Interviewer: A tryptophan on a target loop stands out, with several binder side chains gathered around it. The target is a DUF6197 family protein from Streptomyces: MAPDEVLRKAATIIDRDGHNKYGSFAWPPPGDPNADSARIQPVEEAGRSAPVSATGAIERAAWGTVMEFALSTPNFDAQYAQCLQAQNYFLRWVRRNCAIWDVSSWNDDRDTTAEDVARALRQAARDWPAWSAAARA

The starting design is a 93-residue minibinder: MSDKEELEIAYEGLRPIIQIAFSPSKEGYFEFEKIRKTDEYKKIKKAVKRLLEKVKKGEIPPEEAAKLIRRMALVIDFMEKGQEQFKKEMEEQ

The two are predicted to dock like this:
């Protein structure tokens, strides 16, 4: 997958699974600690389906889970370079377009909404062909 | 300690470190600098290096174990090189 395909999929993952701050995925699950305690999901399942940061969404787009659990997936090797390329590109995009040094600081910023994250991922995907062409030059 | 047991311990120790150090952030950079100095992380690196040498010699016959060892080595190398690159970028700011 090219960086733009990974970033579009990551945006869809944010819309589908929700957005998380202060970690690549939500753990322990949000909610009332006294309600439905028997429904606490295993941490590996949370890696696959809980709300994610922008970084976690890119990882889930590549491997179906976050990096922490990706080492044991069948597709780890096939998607490793593509995940890193998309993450590095998105870091550069955030620095240029949001004037914030790193993706996690931007993702966790009080004013950054789930909608902002999904929009940024899609905009970065739209910008990729021009960025890629300029890098070859 | 058996190679299987050492691999399991190294893998379980490495997973949370990946969560901190794989994604470039200022917070993660400083936390990984602390982790890199601990005996725990140094033991993980040493174990992975030793196991990788056995993989290269064909002394780790289970294919899935050999894959995991190579992947752990790849990620450790990425995190170490990324740490140095992030340091350079911060110094240029």
């Amino acid at each position: 997958m090219a960086p733009d395909e990974v970033l579009r999929k990551a945006a869809t993952i944010i819309d589908r699974d929700g957005h998380n701050k202060y970690g690549s995925f939500a753990w322990p699950p949000p909610g009332d600690p006294n309600a439905d305690s028997a429904r606490i999901q295993p941490v590996e399942e949370a890696g696959r389906s809980a709300p994610v940061s922008a970084t976690g969404a890119i990882e889930r787009a590549a491997w179906g889970t976050v990096m922490e659990f990706a080492l044991s997936t069948p597709n780890f090797d096939a998607q490793y370079a593509q995940c890193l390329q998309a993450q590095n590109y998105f870091l550069r995009w955030v620095r240029r377009n949001c004037a914030i040094w790193d993706v996690s600081s931007w993702n966790d910023d009080r004013d950054t909404t789930a909608e902002d994250v999904a929009r940024a991922l899609r905009q970065a995907a739209r910008d990729w062909p021009a960025w890629s062409a300029a890098a070859r030059a | 300690m058996s190679d299987k047991e050492e691999l399991e311990i190294a893998y379980e120790g490495l997973r949370p470190i990946i969560q901190i150090a794989f994604s470039p952030s200022k917070e993660g950079y400083f936390e990984f600098e602390k982790i890199r100095k601990t005996d725990e992380y140094k033991k993980i690196k040493k174990a992975v290096k030793r196991l990788l040498e056995k993989v290269k010699k064909g002394e780790i016959p289970p294919e899935e174990a050999a894959k995991l060892i190579r992947r752990m080595a790849l990620v450790i190398d990425f995190m170490e090189k990324g740490q140095e690159q992030f340091k350079k970028e911060m110094e240029e700011q």

Designer: Every structure and binding effect we discuss is computed, not measured. Each candidate adds mutations to the best binder so far, the baseline.

Interviewer: After p.Glu6Leu/p.Gly13Leu/p.Phe30Glu/p.Phe78Asp, does the binder attach better?

Designer: No, it is predicted to attach far less well, with no reliable pose. Only Phe78, on helix 4, had a steady partner, target Leu84. The other mutations might disturb the binder's own fold, but the effects cannot be separated.

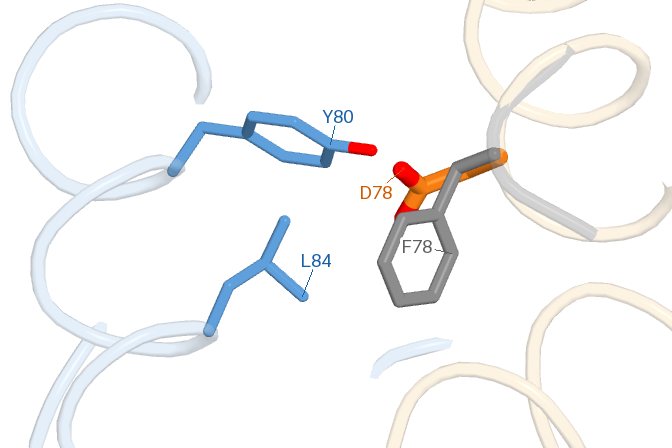
p.Phe78Asp is laid onto the baseline's pose, with the old side chain gray, the new orange, and target Tyr80 and Leu84 blue. Dashes in these pictures mark polar contacts in a single prediction; some don't hold up in repeat predictions, and the text doesn't count them.

Interviewer: Is p.Ile18Thr/p.Phe22Leu/p.Val75Ser likely to gain or lose affinity?

Designer: Likely to lose a great deal, and its placement is uncertain. All three original side chains lean on target Met67. Making them smaller or polar probably strips that patch of its hydrophobic cover.

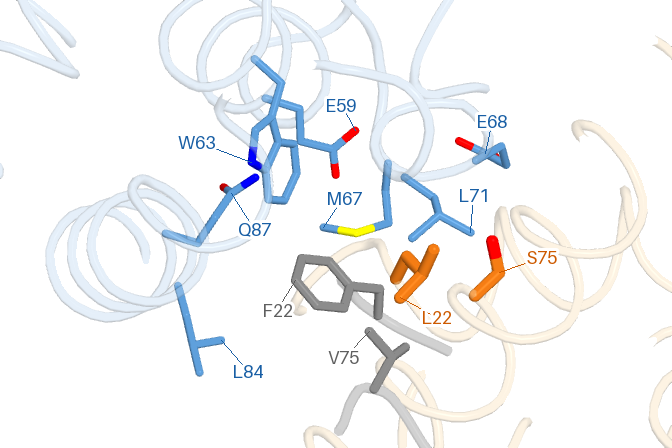
p.Phe22Leu/p.Val75Ser appears with target Met67, Leu71 and Leu84.

Interviewer: Does p.Arg15Phe/p.Leu74Pro/p.Phe78Tyr/p.Glu89Asp damage the interface?

Designer: Yes, predicted binding suffers badly, and no convincing complex emerges. Phenylalanine cannot reproduce Arg15's salt bridge to target Glu68, and proline may distort helix 4 where Leu74 met target Tyr80.

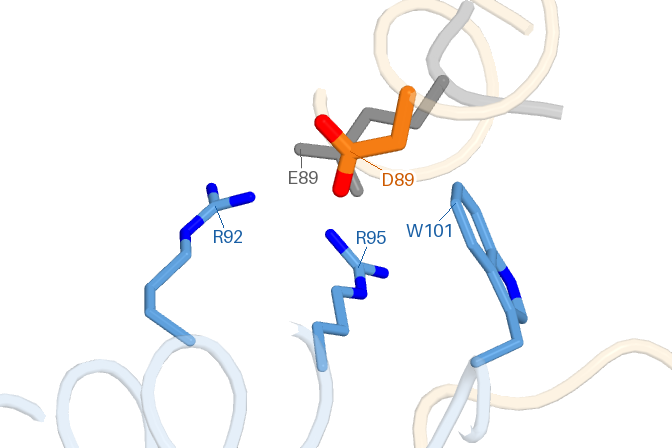
p.Glu89Asp is overlaid on the baseline beside target Arg92, Arg95 and Trp101.

Interviewer: Does p.Pro24Gln/p.Met90Leu leave binding better or worse?

Designer: Better, by prediction, so this becomes the baseline. The binder's loop proline only grazed the target, whereas glutamine rests against target Gln87 and hydrogen-bonds to its backbone, plausibly anchoring the loop. Leu90 keeps methionine's contact with target Trp101 and may contribute too.

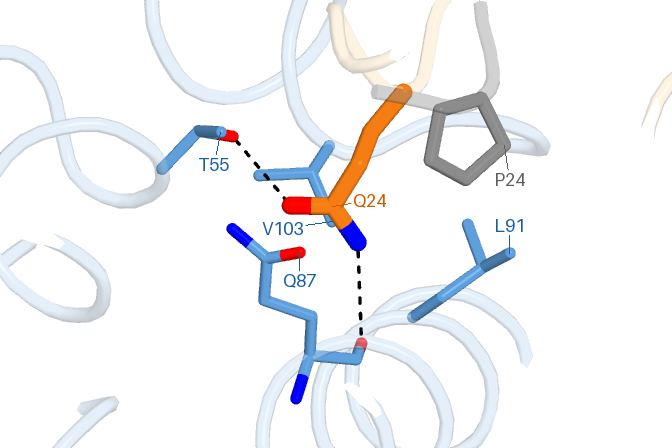
p.Pro24Gln appears with target Thr55, Gln87, Leu91 and Val103.

Interviewer: Does the binder attach better after p.Glu64Asp/p.Phe78Asp/p.Glu89Asp?

Designer: Yes, it is modelled to attach better, and all three carry forward. Asp78 adds a hydrogen bond to target Tyr80. The shorter Asp89 keeps the salt bridges to target Arg92 and Arg95 while settling against Arg95 and Trp101. Position 64 has no steady contact. The first candidate also contained p.Phe78Asp, so a losing combination need not condemn each member.

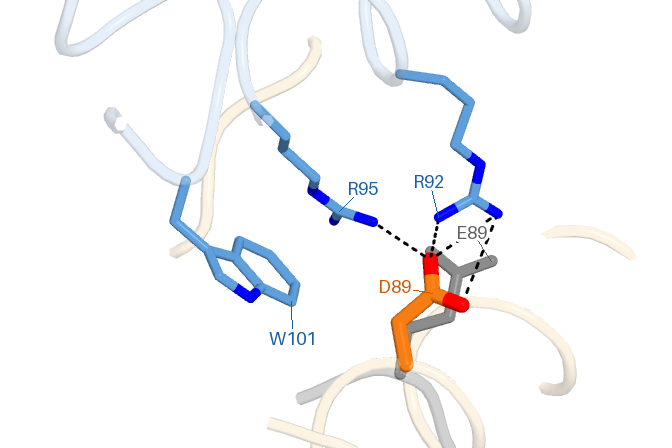
p.Glu89Asp appears with target Arg92, Arg95 and Trp101.

Interviewer: Should p.Arg15Gln/p.Met72Phe/p.Asp89Ser/p.Gln93Ala gain or lose affinity?

Designer: A large loss is expected, with no dependable pose. Neutral replacements for Arg15 and Asp89 cannot form their salt bridges, and alanine probably falls short of target Trp101, which Gln93 reached.

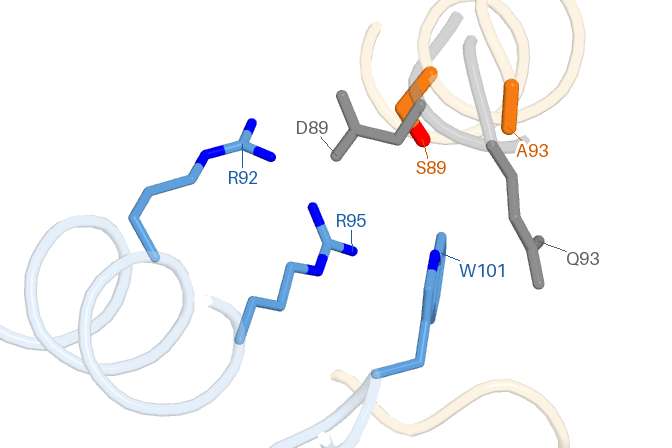
p.Asp89Ser/p.Gln93Ala is overlaid on the baseline beside target Arg92, Arg95 and Trp101.

Interviewer: Would p.Tyr11Phe/p.Ser23Asn/p.Met72Leu/p.Leu90Ile harm the interface?

Designer: Yes, modelled binding suffers. The mutated positions hardly explain it: Leu72 gains contact with target Leu71, and the others change little. The cost may be indirect, as binder Ile18 and Leu68 leave that leucine and Arg15 loses its salt bridge.

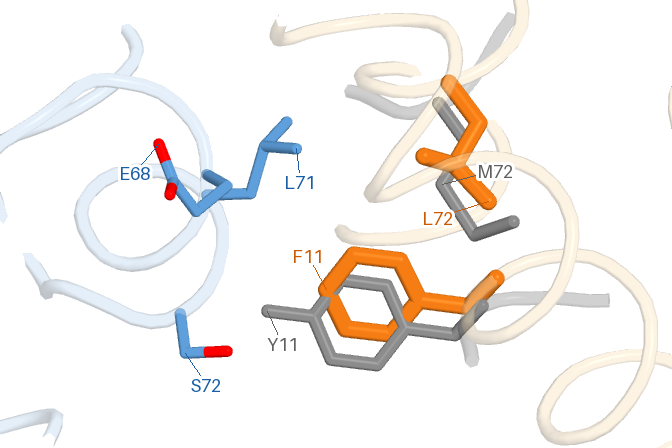
p.Tyr11Phe/p.Met72Leu appears with target Glu68, Leu71 and Ser72.

Interviewer: Is binding better or worse with p.Tyr11Leu/p.Gln24Gly?

Designer: Worse, in the prediction. Glycine gives up Gln24's packing and hydrogen bonds with target Thr55 and Gln87, along with its backbone bonds to Val103 and Ser104, and may loosen the loop. On helix 1, Leu11 only brushes target Leu71, where tyrosine packed.

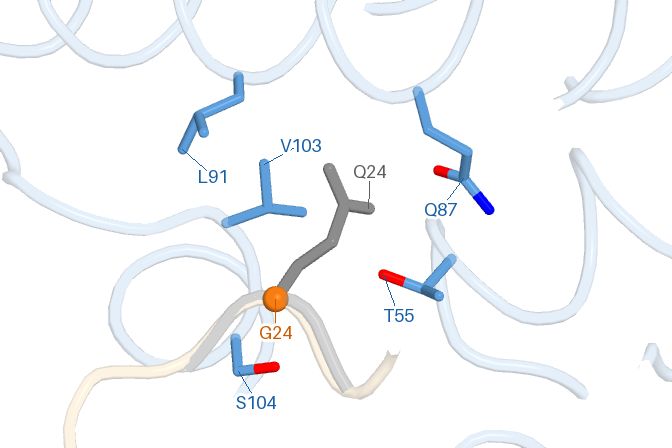
p.Gln24Gly appears with target Thr55, Gln87, Val103 and Ser104.

Interviewer: Does p.Phe22Leu/p.Arg71Ala make the binder attach better?

Designer: No, predicted attachment is far weaker, and the pose is unresolved. Binder Arg71 pairs with target Asp77, hydrogen-bonds to the backbone of target Leu71 and Thr73, and lies against Phe76. Alanine's methyl cannot replace that network. Leu22 may also cover target Met67 and Leu84 less fully.

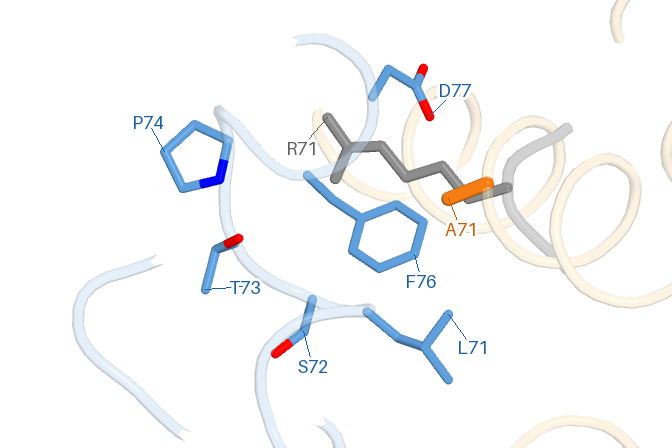
p.Arg71Ala appears with target Leu71, Thr73, Phe76 and Asp77.

Interviewer: Is p.Lys26Glu/p.Val75Ala likely to gain or lose affinity?

Designer: It is expected to lose heavily. On helix 2, Glu26 keeps lysine's contacts but puts negative charge beside target Asp102, suggesting repulsion. Ala75 scarcely reaches target Leu71 and Tyr80, which valine packed against.

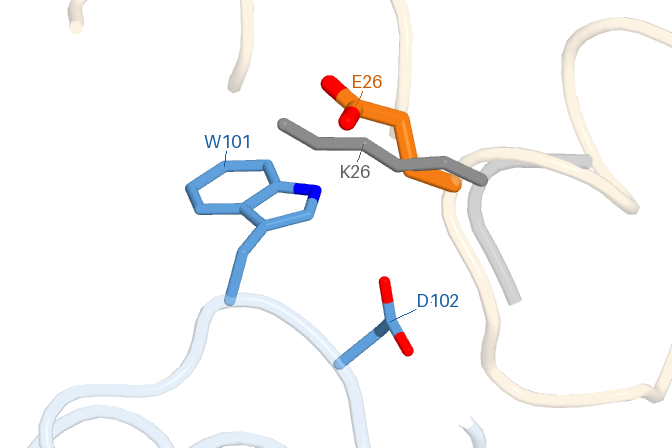
p.Lys26Glu appears with target Trp101 and Asp102.

Interviewer: Does p.Arg15Leu/p.Ile18Val/p.Ser23Asp/p.Lys26Ala damage the interface?

Designer: Yes, computed binding suffers severely, leaving no trustworthy placement. Leucine cannot pair with the charge of target Glu68, while valine and alanine probably offer less surface to target Met67 and Trp101, respectively.

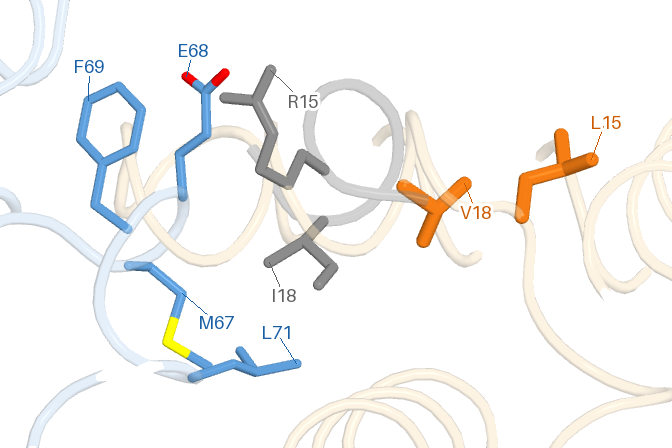
p.Arg15Leu/p.Ile18Val is overlaid on the baseline beside target Met67, Glu68, Phe69 and Leu71.

Interviewer: Does p.Arg15His/p.Gln24Glu/p.Asp89Ser bind better or worse than the baseline?

Designer: Far worse, by prediction, and without a settled pose. The salt bridges from binder positions 15 and 89 are probably gone, and charged glutamate cannot donate glutamine's hydrogen bond to the backbone of target Gln87.

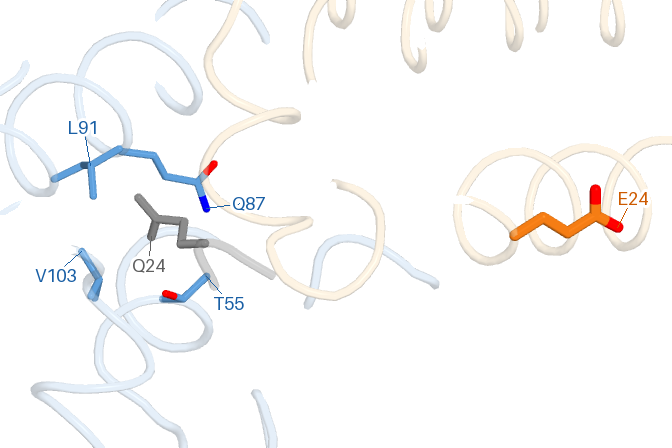
p.Gln24Glu is overlaid on the baseline beside target Thr55, Gln87, Leu91 and Val103.

Interviewer: After p.Arg71Met/p.Leu74Ala, does it attach better?

Designer: No, it is modelled to attach much less well. Met71 still touches target Phe76 and Asp77 but loses arginine's salt bridge and hydrogen bonds, suggesting bulk alone is insufficient. Ala74 also gives up most of leucine's contact with target Tyr80.

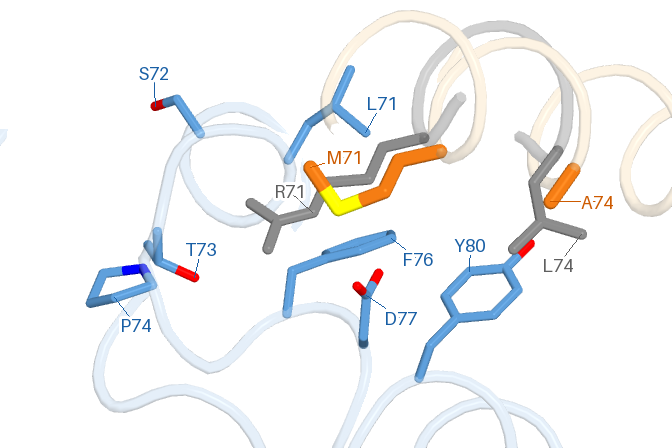
p.Arg71Met/p.Leu74Ala appears with target Phe76, Asp77 and Tyr80.

Interviewer: Should p.Tyr11Lys/p.Gln19Lys/p.Gln24Tyr/p.Ala65Thr gain or lose affinity?

Designer: A gain is predicted, making this the baseline. Tyr24 gives up glutamine's side-chain hydrogen bonds but keeps the backbone ones, and its broad ring may suit target Thr55 and Gln87. Lys11 trades packing against target Leu71 for a hydrogen bond to Ser72. Lys19 stays against target Glu68 but drops a bond to target Ser24, and Thr65 has no steady partner. No single mutation can take the credit.

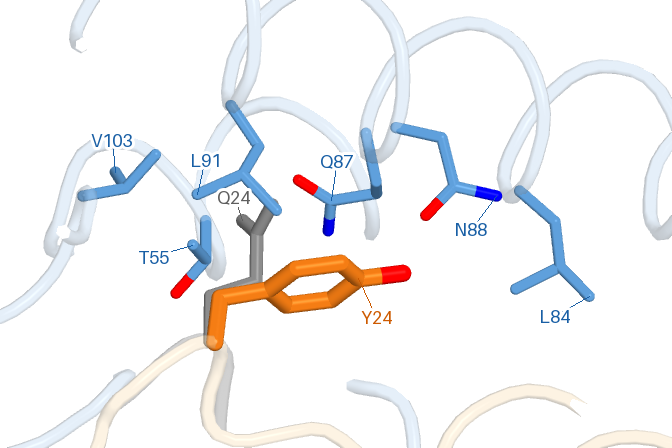
p.Gln24Tyr appears with target Thr55, Gln87 and Val103.

Interviewer: Would p.Lys19Ile/p.Leu68Tyr/p.Gln85Phe damage the interface?

Designer: Yes, binding is expected to suffer. Ile19 still meets target Glu68, and Phe85 finds no steady contact. The larger Tyr68 reaches target Leu71 and Ser72, but binder Met72 and Lys11 lose their contacts there, perhaps through crowding.

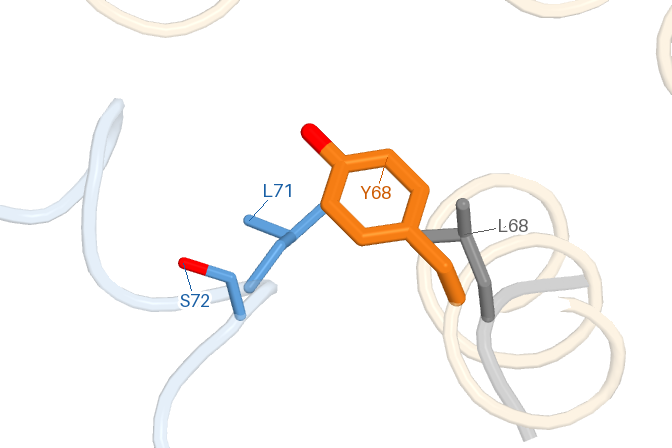
p.Leu68Tyr appears with target Leu71 and Ser72.

Interviewer: Is binding better or worse with p.Arg15Val/p.Lys19Tyr/p.Gln93Met?

Designer: Worse, as modelled. Tyr19 and Met93 keep their predecessors' contacts, so suspicion falls on the short, nonpolar Val15. It loses arginine's hydrogen bond to the backbone of target Glu68 and its contact with Phe69.

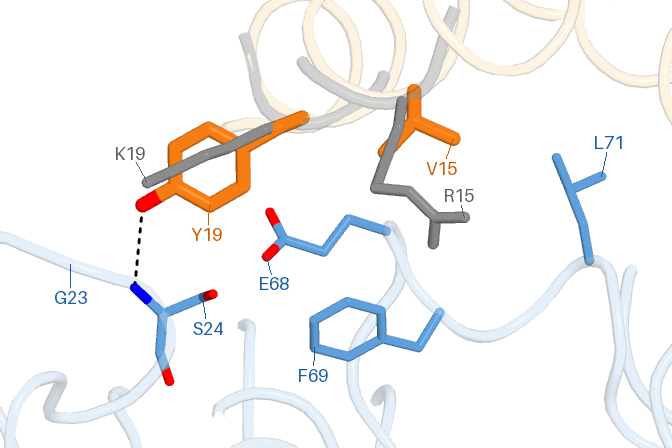
p.Arg15Val/p.Lys19Tyr appears with target Ser24, Glu68 and Phe69.

Interviewer: Does the binder attach better after p.Tyr24Gln/p.Asp89Trp?

Designer: No, predicted attachment weakens. Gln24 recovers its side-chain hydrogen bonds but lacks the backbone bond to target Val103. Trp89 forfeits both salt bridges, and its bulk may be why binder Leu90 and Gln93 leave target Trp101.

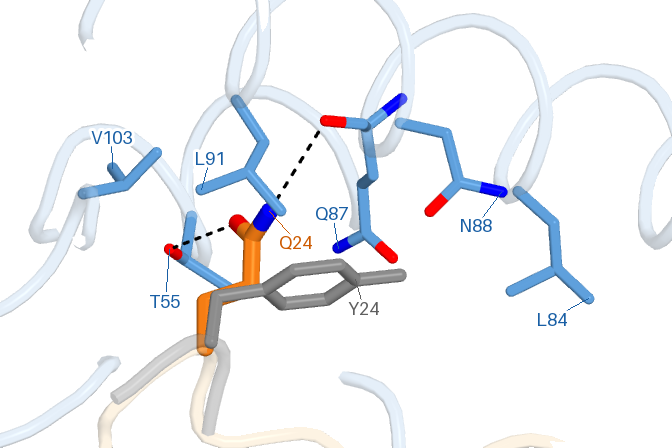
p.Tyr24Gln appears with target Thr55, Gln87 and Val103.

Interviewer: Is p.Tyr24Lys/p.Lys67Leu likely to gain or lose affinity?

Designer: A large loss is predicted. Lys24 hydrogen-bonds to target Asn88 but abandons tyrosine's packing and backbone bonds. Binder position 67 only skims target Asp77 either way, so the loop seems the likelier cause.

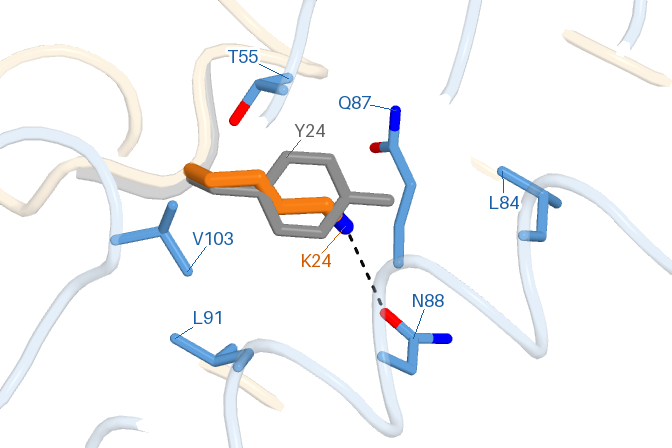
p.Tyr24Lys appears with target Thr55, Gln87, Asn88 and Val103.

Interviewer: Does p.Arg15Leu/p.Lys19Tyr/p.Leu74Trp/p.Asp78Glu harm the interface?

Designer: Yes, computed binding suffers greatly. Leu15 loses the hydrogen bond to target Glu68, though Tyr19 still packs there, and the longer Glu78 loses the one to target Tyr80. Trp74 adds contact with target Phe76 but may displace binder Val75, which leaves Tyr80.

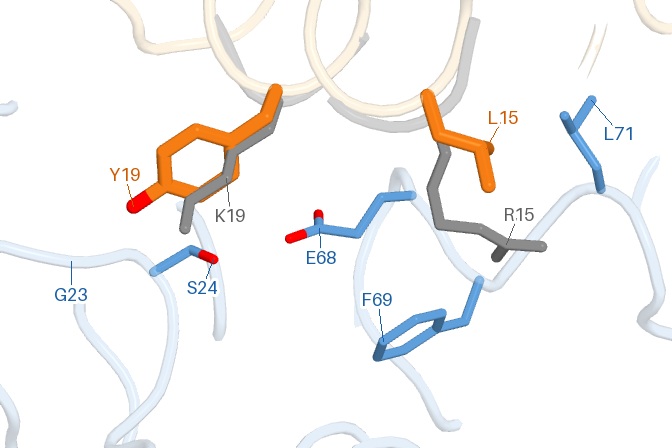
p.Arg15Leu/p.Lys19Tyr appears with target Ser24, Glu68 and Phe69.

Interviewer: Which design is best overall?

Designer: The one carrying p.Tyr11Lys/p.Gln19Lys/p.Pro24Tyr/p.Glu64Asp/p.Ala65Thr/p.Phe78Asp/p.Glu89Asp/p.Met90Leu. It is predicted to bind far better than the start, with a confidently modelled interface.

Its sequence is: MSDKEELEIAKEGLRPIIKIAFSYSKEGYFEFEKIRKTDEYKKIKKAVKRLLEKVKKGEIPPEDTAKLIRRMALVIDDMEKGQEQFKKDLEEQ

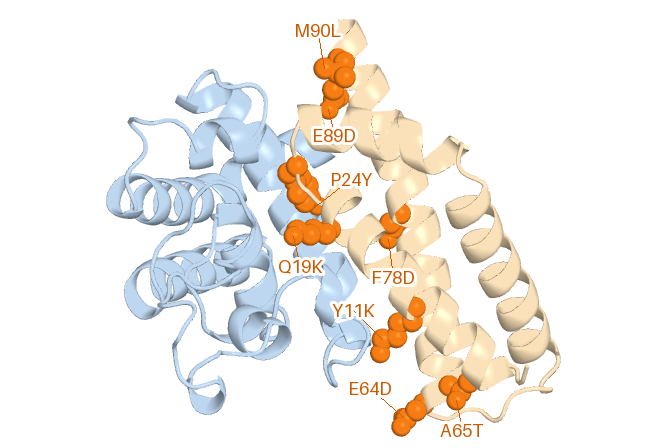
The final complex shows the target in pale blue, the binder in pale orange, and side chains changed from the start as orange spheres.

Interviewer: What does this target want from a binder?

Designer: The predictions favor hydrophobic patches bordered by well-placed polar groups, though mutations always come in combinations, so each preference is an inference. Binder Ile18 and Phe22 cover target Met67, Met72 meets target Leu71, and Leu74 and Val75 cover target Tyr80. Binder Lys26, Phe86, Leu90 and Gln93 surround target Trp101.

For polar contacts, they favor Arg15 reaching the backbone of target Glu68, Arg71 pairing with target Asp77 and nearby backbone, and Lys11 bonding to target Ser72. Short acids suit binder positions 78 and 89, the first facing target Tyr80 and the second Arg92 and Arg95. Binder position 24 does best with a sizeable uncharged residue, tyrosine or glutamine, that lies against target Thr55 and Gln87 while its backbone pairs with Val103 and Ser104.

They disfavor glycine or charge at binder position 24, acid beside target Asp102, proline within helix 4, and added bulk at binder positions 68, 74 and 89. They also argue against shrinking the hydrophobic side chains or replacing either interface arginine.